Interviewer: The target is a SPOR domain-containing protein from Brevibacillus: MWVKWVSIHQSYGLPRAAEDYRQRLKLAHIRSRITSKKSGATFIYNLQVPIGEKDRALQVLHTMKKEMQL

The starting antibody Fv, numbered sequentially along each chain, is: VH: EVQLVQSGAEVKKPGESLKISCKGSGYTSDTHFDGWVRQMPGKGLEWMGYIRPFFSLTRYSEKFKVQVTISADKSISTAYLQWSSLKASDTAMYYCARAKTRPSGSLTIDVWGQGTLVTVSS VL: DIVMTQTPLSLSVTPGQPASISCRSSQSFEDSEGNSFLHWYLQKPGQSPQLLIYEVSKRFSGVPDRFSGSGSGTDFTLKISRVEAEDVGVYYCMQSLQDPLTFGQGTKVEIK

A model of the two together, with the target as the first chain:
């Protein structure tokens, strides 16, 4: 069965947030991957999940984003 | 409220070892970095490197990679900066700095320690 | 490493007058996300640095609104609309786009 991947977050420069989100997704047993694309002198990193996990994954990210506020 | 309290000033001779500390008063999470910043007398700020205590991951600025060791003890919320053999050129103020990952992946230093003055002279 | 270049390196200002500090990066942050990686710190005499402006234009808690930040690409500016005696110190820009984090050389602001 072919899995459709959707992007739920994009990191610019370094994959810091994307990697942190991916770690939290792993703890929640949500499969994820990070893809990269060159953008000028730097990179853009896309955090992707299977489309069937999108809503669960977005909930995990929203919880973590609250912890990232100043 | 997070506070960073550093160990006291040090007066050392060349060749001696030294380990200075930075104790945090808040919780440690997977979104923060413990960094070290050097300020030589009369000079600007230089980022030395960081540790991610949650992941036990360290990264150094290339300039400092061989000269110092950054470590942490999560159980007591303390980060360390250490030298195996001090040089006179290590004379400086050393700040610890807590950085937080922003949703964008940016790092923002929102808490600084009071500084530890290290003086190395023969 | 990304080099951050500040101008001027020293600034003497009459109280109540505006001040402007420029920070230029060796690498462009060209897009809507690039502006999130430039920050400003103030080190007052005898003190630790403190966060002033984060993510280009956002004032940290407790920072007066006479401080503002702007810019994009390679060029960023910190402005003080009316300099006060408590604003003296050394101002640093810092980038967090790439490791290692790098600071500008600093701009010393003094009261004339």
């Amino acid at each position: 069965m072919w899995v459709k991947w959707v992007s739920i977050h994009q990191s610019y420069g370094l994959p810091r947030a994307a990697e942190d989100y991916r770690q939290r997704l792993k703890l929640a047993h949500i499969r994820s991957r990070i893809t990269s694309k060159k953008s000028g002198a730097t990179f853009i990193y896309n955090l992707q999940v299977p489309i069937g996990e999108k809503d669960r994954a977005l909930q995990v990210l929203h919880t973590m984003k609250k912890e990232m506020q100043l | 409220e997070v506070q960073l309290v550093q160990s006291g000033a040090e007066v050392k001779k060349p060749g001696e070892s030294l380990k200075i500390s930075c104790k945090g008063s808040g919780y440690t999470s997977d979104t923060h970095f413990d960094g070290w910043v050097r300020q030589m007398p009369g000079k600007g700020l230089e980022w030395m490197g960081y540790i991610r205590p949650f992941f036990s991951l360290t990264r150094y600025s290339e300039k400092f990679k061989v000269q110092v060791t950054i470590s942490a003890d999560k159980s007591i919320s303390t980060a360390y900066l250490q030298w195996s053999s001090l040089k006179a050129s290590d004379t400086a103020m050393y700040y610890c700095a807590r950085a937080k990952t922003r949703p964008s992946g940016s790092l923002t230093i929102d808490v600084w320690g009071q500084g530890t003055l290290v003086t190395v002279s023969s | 490493d990304i080099v951050m270049t500040q101008t001027p390196l020293s600034l003497s200002v009459t109280p109540g007058q505006p001040a402007s500090i420029s920070c230029r990066s060796s690498q462009s942050f060209e897009d809507s996300e690039g502006n999130s990686f430039l920050h400003w710190y103030l080190q007052k005499p005898g003190q630790s640095p403190q966060l002033l402006i984060y993510e280009v234009s956002k004032r940290f808690s407790g920072v007066p609104d006479r401080f503002s930040g702007s810019g994009s690409g390679t060029d960023f500016t910190l402005k003080i609309s009316r300099v006060e005696a408590e604003d003296v110190g050394v101002y640093y820009c810092m980038q967090s786009l790439q490791d290692p984090l790098t600071f500008g050389q600093g701009t010393k602001v003094e009261i004339k």

Designer: All structures and effects here are model predictions, untested by experiment.

Interviewer: With H: and L: marking the antibody's heavy and light chains, and target residues left unprefixed, should L:D31W go into the affinity-maturation round?

Designer: It is optional; predicted binding seems unaffected. The aspartate rests against Y12, and tryptophan keeps that contact while reaching T42. The extra reach brings no clear benefit, so the starting design remains the parent, the best design so far.

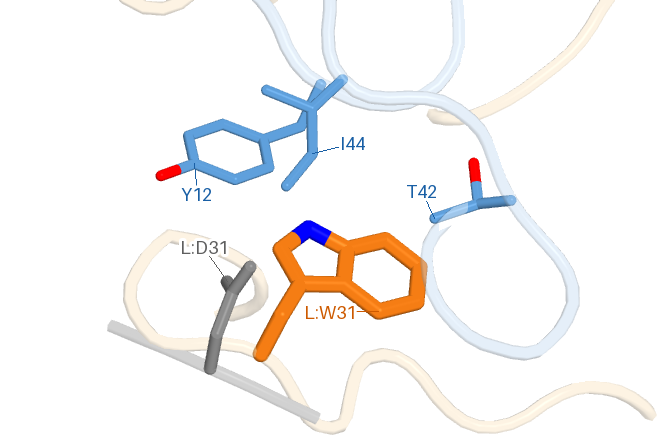
L:D31W beside Y12, T42 and I44, with the old side chain gray, the new one orange and target residues blue. Throughout, dashed lines are the polar contacts of just the one model drawn; the description keeps to bonds found in a majority of the models.

Interviewer: If the parent acquires H:G105T, which direction would binding move?

Designer: Downward, the prediction says, so glycine stays. Threonine preserves glycine's backbone hydrogen bond to R16, touches S11 and adds hydrogen bonds to the backbones of L14, R16 and A17. Those gains don't explain the loss; perhaps fitting a side chain here strains the loop.

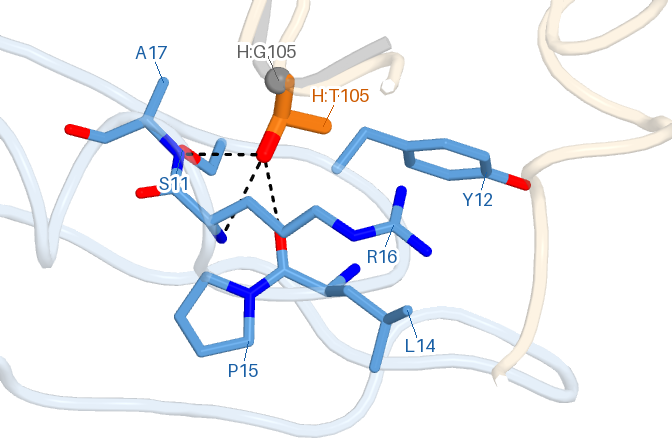
H:G105T near S11, L14, R16 and A17.

Interviewer: Is H:T108V favourable or unfavourable for binding?

Designer: Favourable, as modelled, and it joins the parent. Both residues lie against L70 from CDR-H3. Valine has threonine's branched shape with a methyl replacing the hydroxyl, which probably suits a greasy leucine neighbour better.

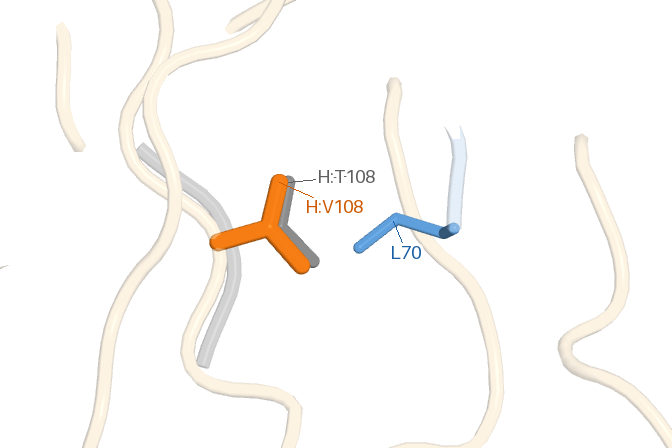
H:T108V beside L70.

Interviewer: Is H:P103L likely to strengthen binding?

Designer: No, it is predicted to weaken it greatly, so proline stays. This CDR-H3 proline sits against K65 and M68 on a target helix. Leucine keeps K65 but trades M68 for Y21. New contacts elsewhere, H:T31 and H:F55 with D20 and H:F33 with R16, don't compensate. Proline's rigid ring may hold the loop in a useful shape.

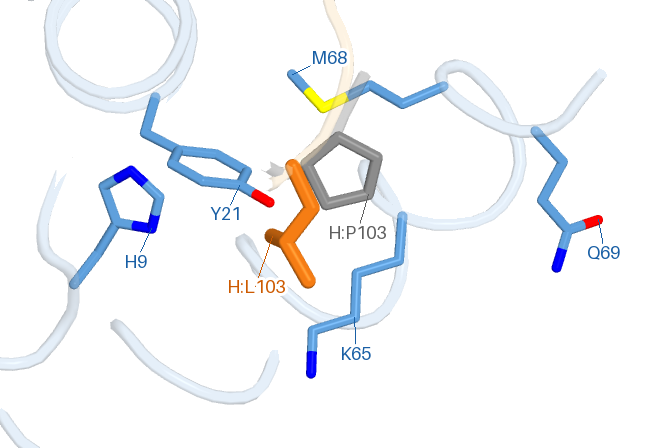
H:P103L among Y21, K65 and M68.

Interviewer: Are H:T101F and H:V108M together tolerated without loss of affinity?

Designer: No, predicted affinity falls sharply, and neither is kept. In the parent, H:T101 hydrogen-bonds to D20 and touches R16, A17 and M68, while H:V108 meets L70. The variant cannot be placed reliably on the target, so its contacts are unknown. Phenylalanine cannot make that side-chain hydrogen bond and may crowd the site, but this step doesn't separate the two mutations.

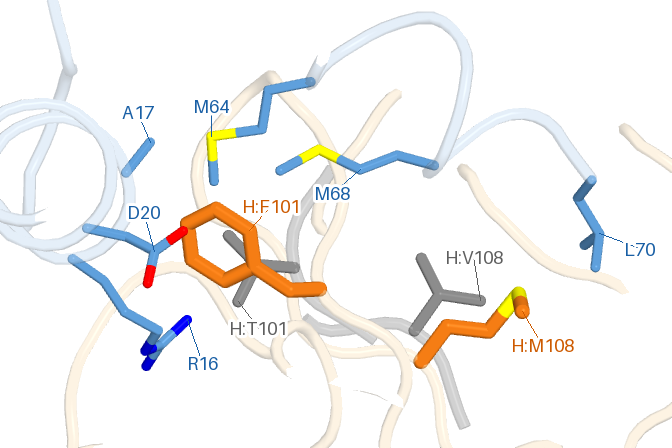
H:T101F and H:V108M with R16, A17, D20, M68 and L70.

Interviewer: Does L:Y54F belong in the affinity-maturation round?

Designer: It is optional; computed binding is about the same, and the parent keeps tyrosine. This framework position touches L70 with either ring, suggesting that the hydroxyl contributes little.

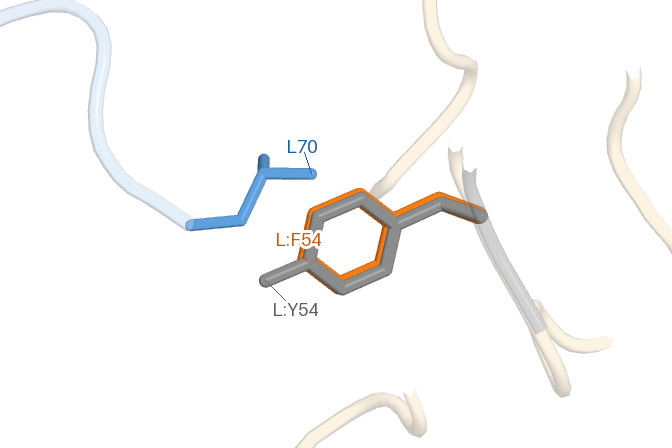
L:Y54F next to L70.

Interviewer: Suppose the parent acquires L:E33P. Which way does binding go?

Designer: Probably nowhere; the prediction stays flat, and the parent is unchanged. Glutamate and proline both meet Y12 from CDR-L1, so the charge seems dispensable. An added contact between L:F60 and L70 makes no evident difference.

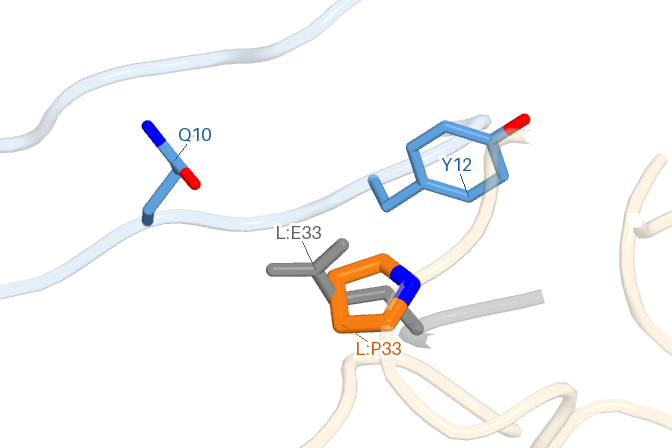
L:E33P near Q10 and Y12.

Interviewer: Would you call H:R102W favourable or unfavourable?

Designer: Strongly unfavourable for predicted binding, so arginine stays. From CDR-H3, it hydrogen-bonds to the M68 backbone and leans on L70. Tryptophan gives up both and touches Q69 instead. Nearby H:K100 also loses its Q69 backbone bond and its L70 contact. H:D30 no longer sits near the like-charged E67, but that relief seems small beside the loosened hold on the target's end.

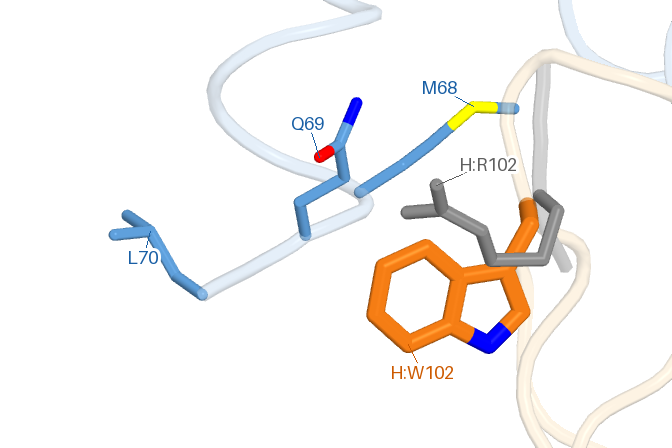
H:R102W beside M68, Q69 and L70.

Interviewer: Is L:F29L likely to make binding stronger?

Designer: No, it is expected to weaken it, and it is dropped. Neither residue has a lasting contact with the target, yet L:F37 loses Y12 and L:D99 loses L14. The phenylalanine may support CDR-L1 from within, positioning the residues that do make contact.

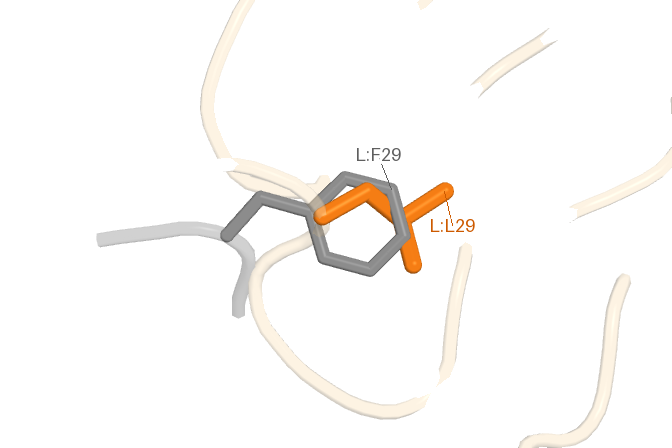
L:F29L, with the old binder laid onto the new pose and no target residue close enough to draw.

Interviewer: Can the parent take H:A99G with L:E33T without losing affinity?

Designer: Yes, and predicted affinity even improves, so both carry forward. The CDR-H3 position makes no stable target contact before or after, and L:T33 touches Y12 as glutamate does. Elsewhere, H:F55 gains a contact with D20. Glycine might let the loop settle differently, but neither mutation can be credited alone.

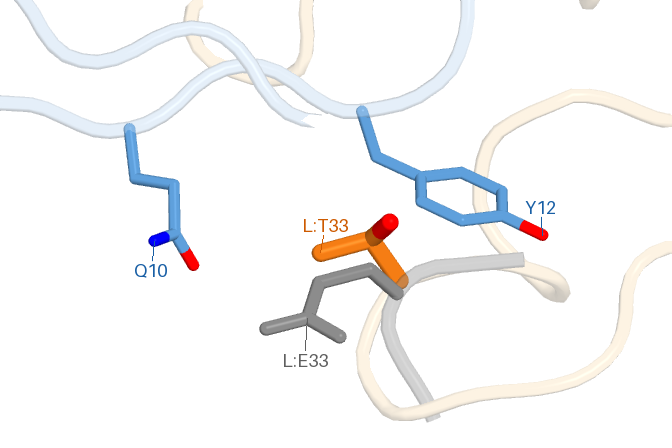
L:E33T near Q10 and Y12.

Interviewer: Should L:Y54R go into the maturation round?

Designer: No; it seems to undermine modelled binding. Arginine still reaches L70, while H:S29 gains a contact with E67 and H:K100 a hydrogen bond to its backbone. The contacts alone don't account for the decline. Since phenylalanine is tolerated here, L70 may prefer an aromatic ring to a flexible, charged neighbour.

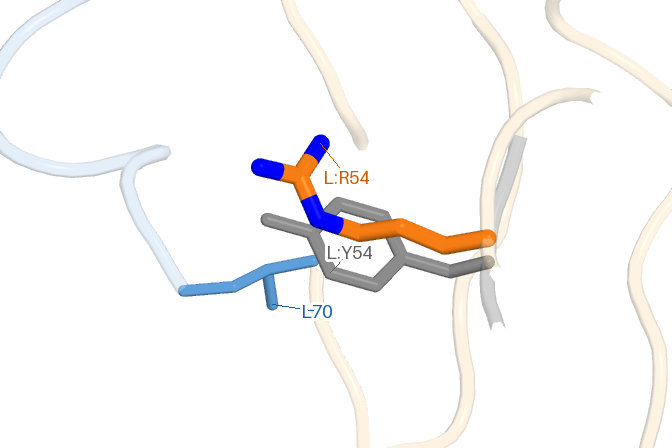
L:Y54R next to L70.

Interviewer: Where would binding move if the parent acquires H:G105F?

Designer: Downward, by the prediction, so glycine remains. Phenylalanine retains the backbone bond to R16 and touches A17, D20, Y21 and M68, while H:F55 gains L27 and L:F37 gains L14. However, H:T101 loses its hydrogen bond to D20, and both L:D31 and L:L97 leave Y12. With threonine also unfavourable, a side chain here seems to cost more in overall fit than it earns in contacts.

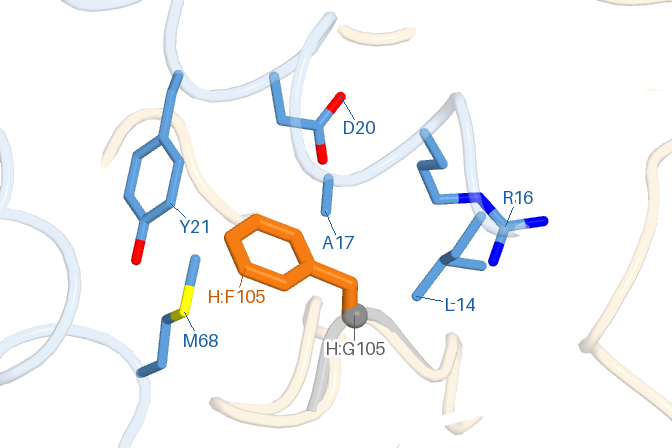
H:G105F among R16, A17, D20, Y21 and M68, with the old binder laid onto the new pose.

Interviewer: Is H:P103W favourable or unfavourable for binding?

Designer: Unfavourable, as computed, and it is left out. Tryptophan keeps K65 and reaches Y21 and L61, but gives up M68, just as leucine does. Both steps suggest that proline's backbone constraint, its fit against M68, or both matter more than bulk.

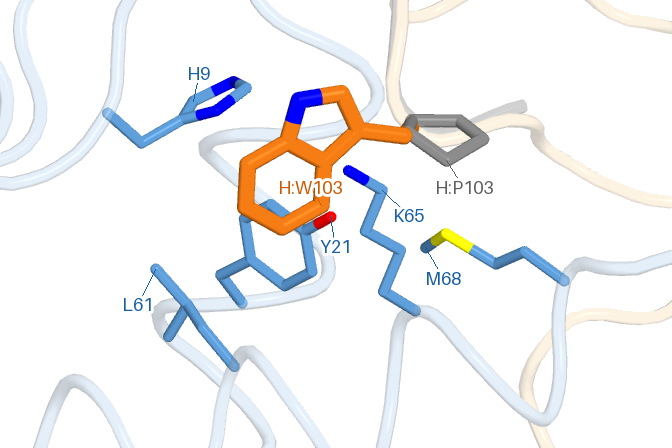
H:P103W among Y21, L61, K65 and M68.

Interviewer: Is H:T31V likely to strengthen binding?

Designer: Yes, that is the prediction, and it enters the parent. This CDR-H1 threonine lies against M64 and M68; valine keeps both and also touches E67. Replacing a hydroxyl with a methyl plausibly suits the two methionines without demanding much more room.

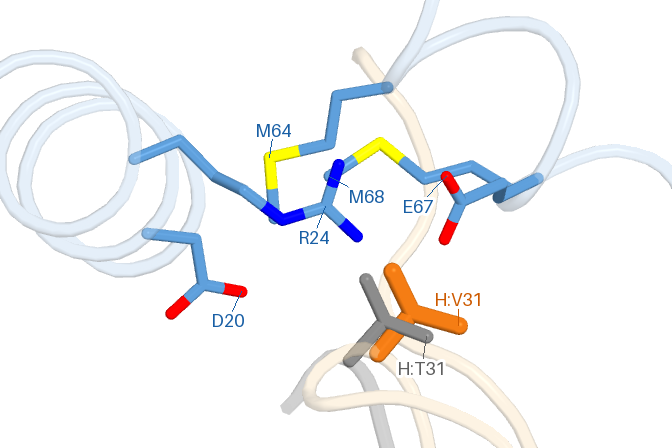
H:T31V beside M64, E67 and M68.

Interviewer: Is L:L97I tolerated without loss of affinity?

Designer: No, predicted affinity drops, so leucine stays. It rests on Y12 from CDR-L3, whereas isoleucine meets L14 instead. Next door, L:Q98 loses its hydrogen bonds to T42 and the G13 backbone, and L:D99 loses L14. Branching closer to the backbone may shift this stretch of loop.

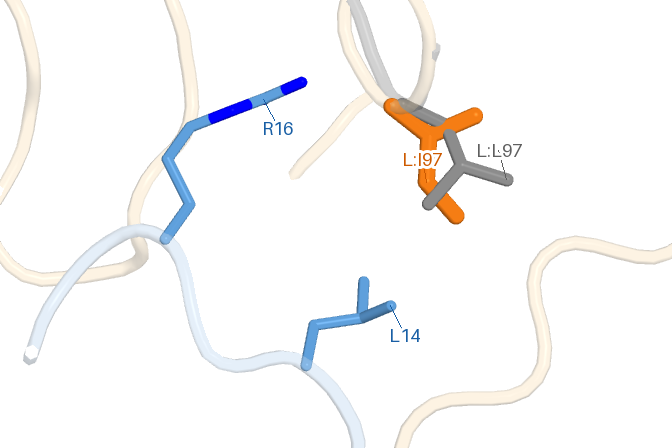
L:L97I near L14 and R16, with the old binder laid onto the new pose.

Interviewer: Which design comes out best overall?

Designer: The one carrying H:T31V, H:A99G, H:T108V and L:E33T, which is predicted to bind far better than the start: VH: EVQLVQSGAEVKKPGESLKISCKGSGYTSDVHFDGWVRQMPGKGLEWMGYIRPFFSLTRYSEKFKVQVTISADKSISTAYLQWSSLKASDTAMYYCARGKTRPSGSLVIDVWGQGTLVTVSS VL: DIVMTQTPLSLSVTPGQPASISCRSSQSFEDSTGNSFLHWYLQKPGQSPQLLIYEVSKRFSGVPDRFSGSGSGTDFTLKISRVEAEDVGVYYCMQSLQDPLTFGQGTKVEIK

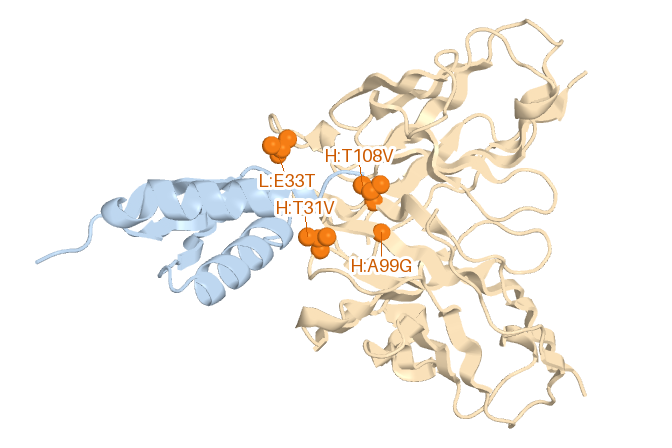
The whole final complex, with the target pale blue, the binder pale orange and side chains that differ from the start as orange spheres.

Interviewer: What does this target want from a binder?

Designer: The final interface is modelled with confidence. Along the target's M64, M68 and L70, the predictions favour compact, nonpolar side chains at H:V31 and H:V108, with an aromatic ring at L:Y54. They also favour keeping H:P103 against the helix, and the long hydrogen-bond donors H:K100 and H:R102 reaching the backbones of Q69 and M68.

Charged target residues get polar partners. D20 pairs with H:R52 and the hydroxyl of H:T101, R24 with H:D30, and R16 with L:D99 and the backbones of H:G105 and L:S96, though no step tests the salt bridges directly. The light chain gathers around Y12, where L:L97 is worth preserving and L:D31 and L:T33 mark more forgiving positions.

The predictions argue against adding a side chain at H:G105, putting bulky hydrophobic residues at H:R102 or H:P103, enlarging H:T101 and H:V108 together, placing arginine at L:Y54, or trimming L:F29. They favour small changes that match the local chemistry and preserve existing hydrogen bonds over larger side chains that merely touch more of the target.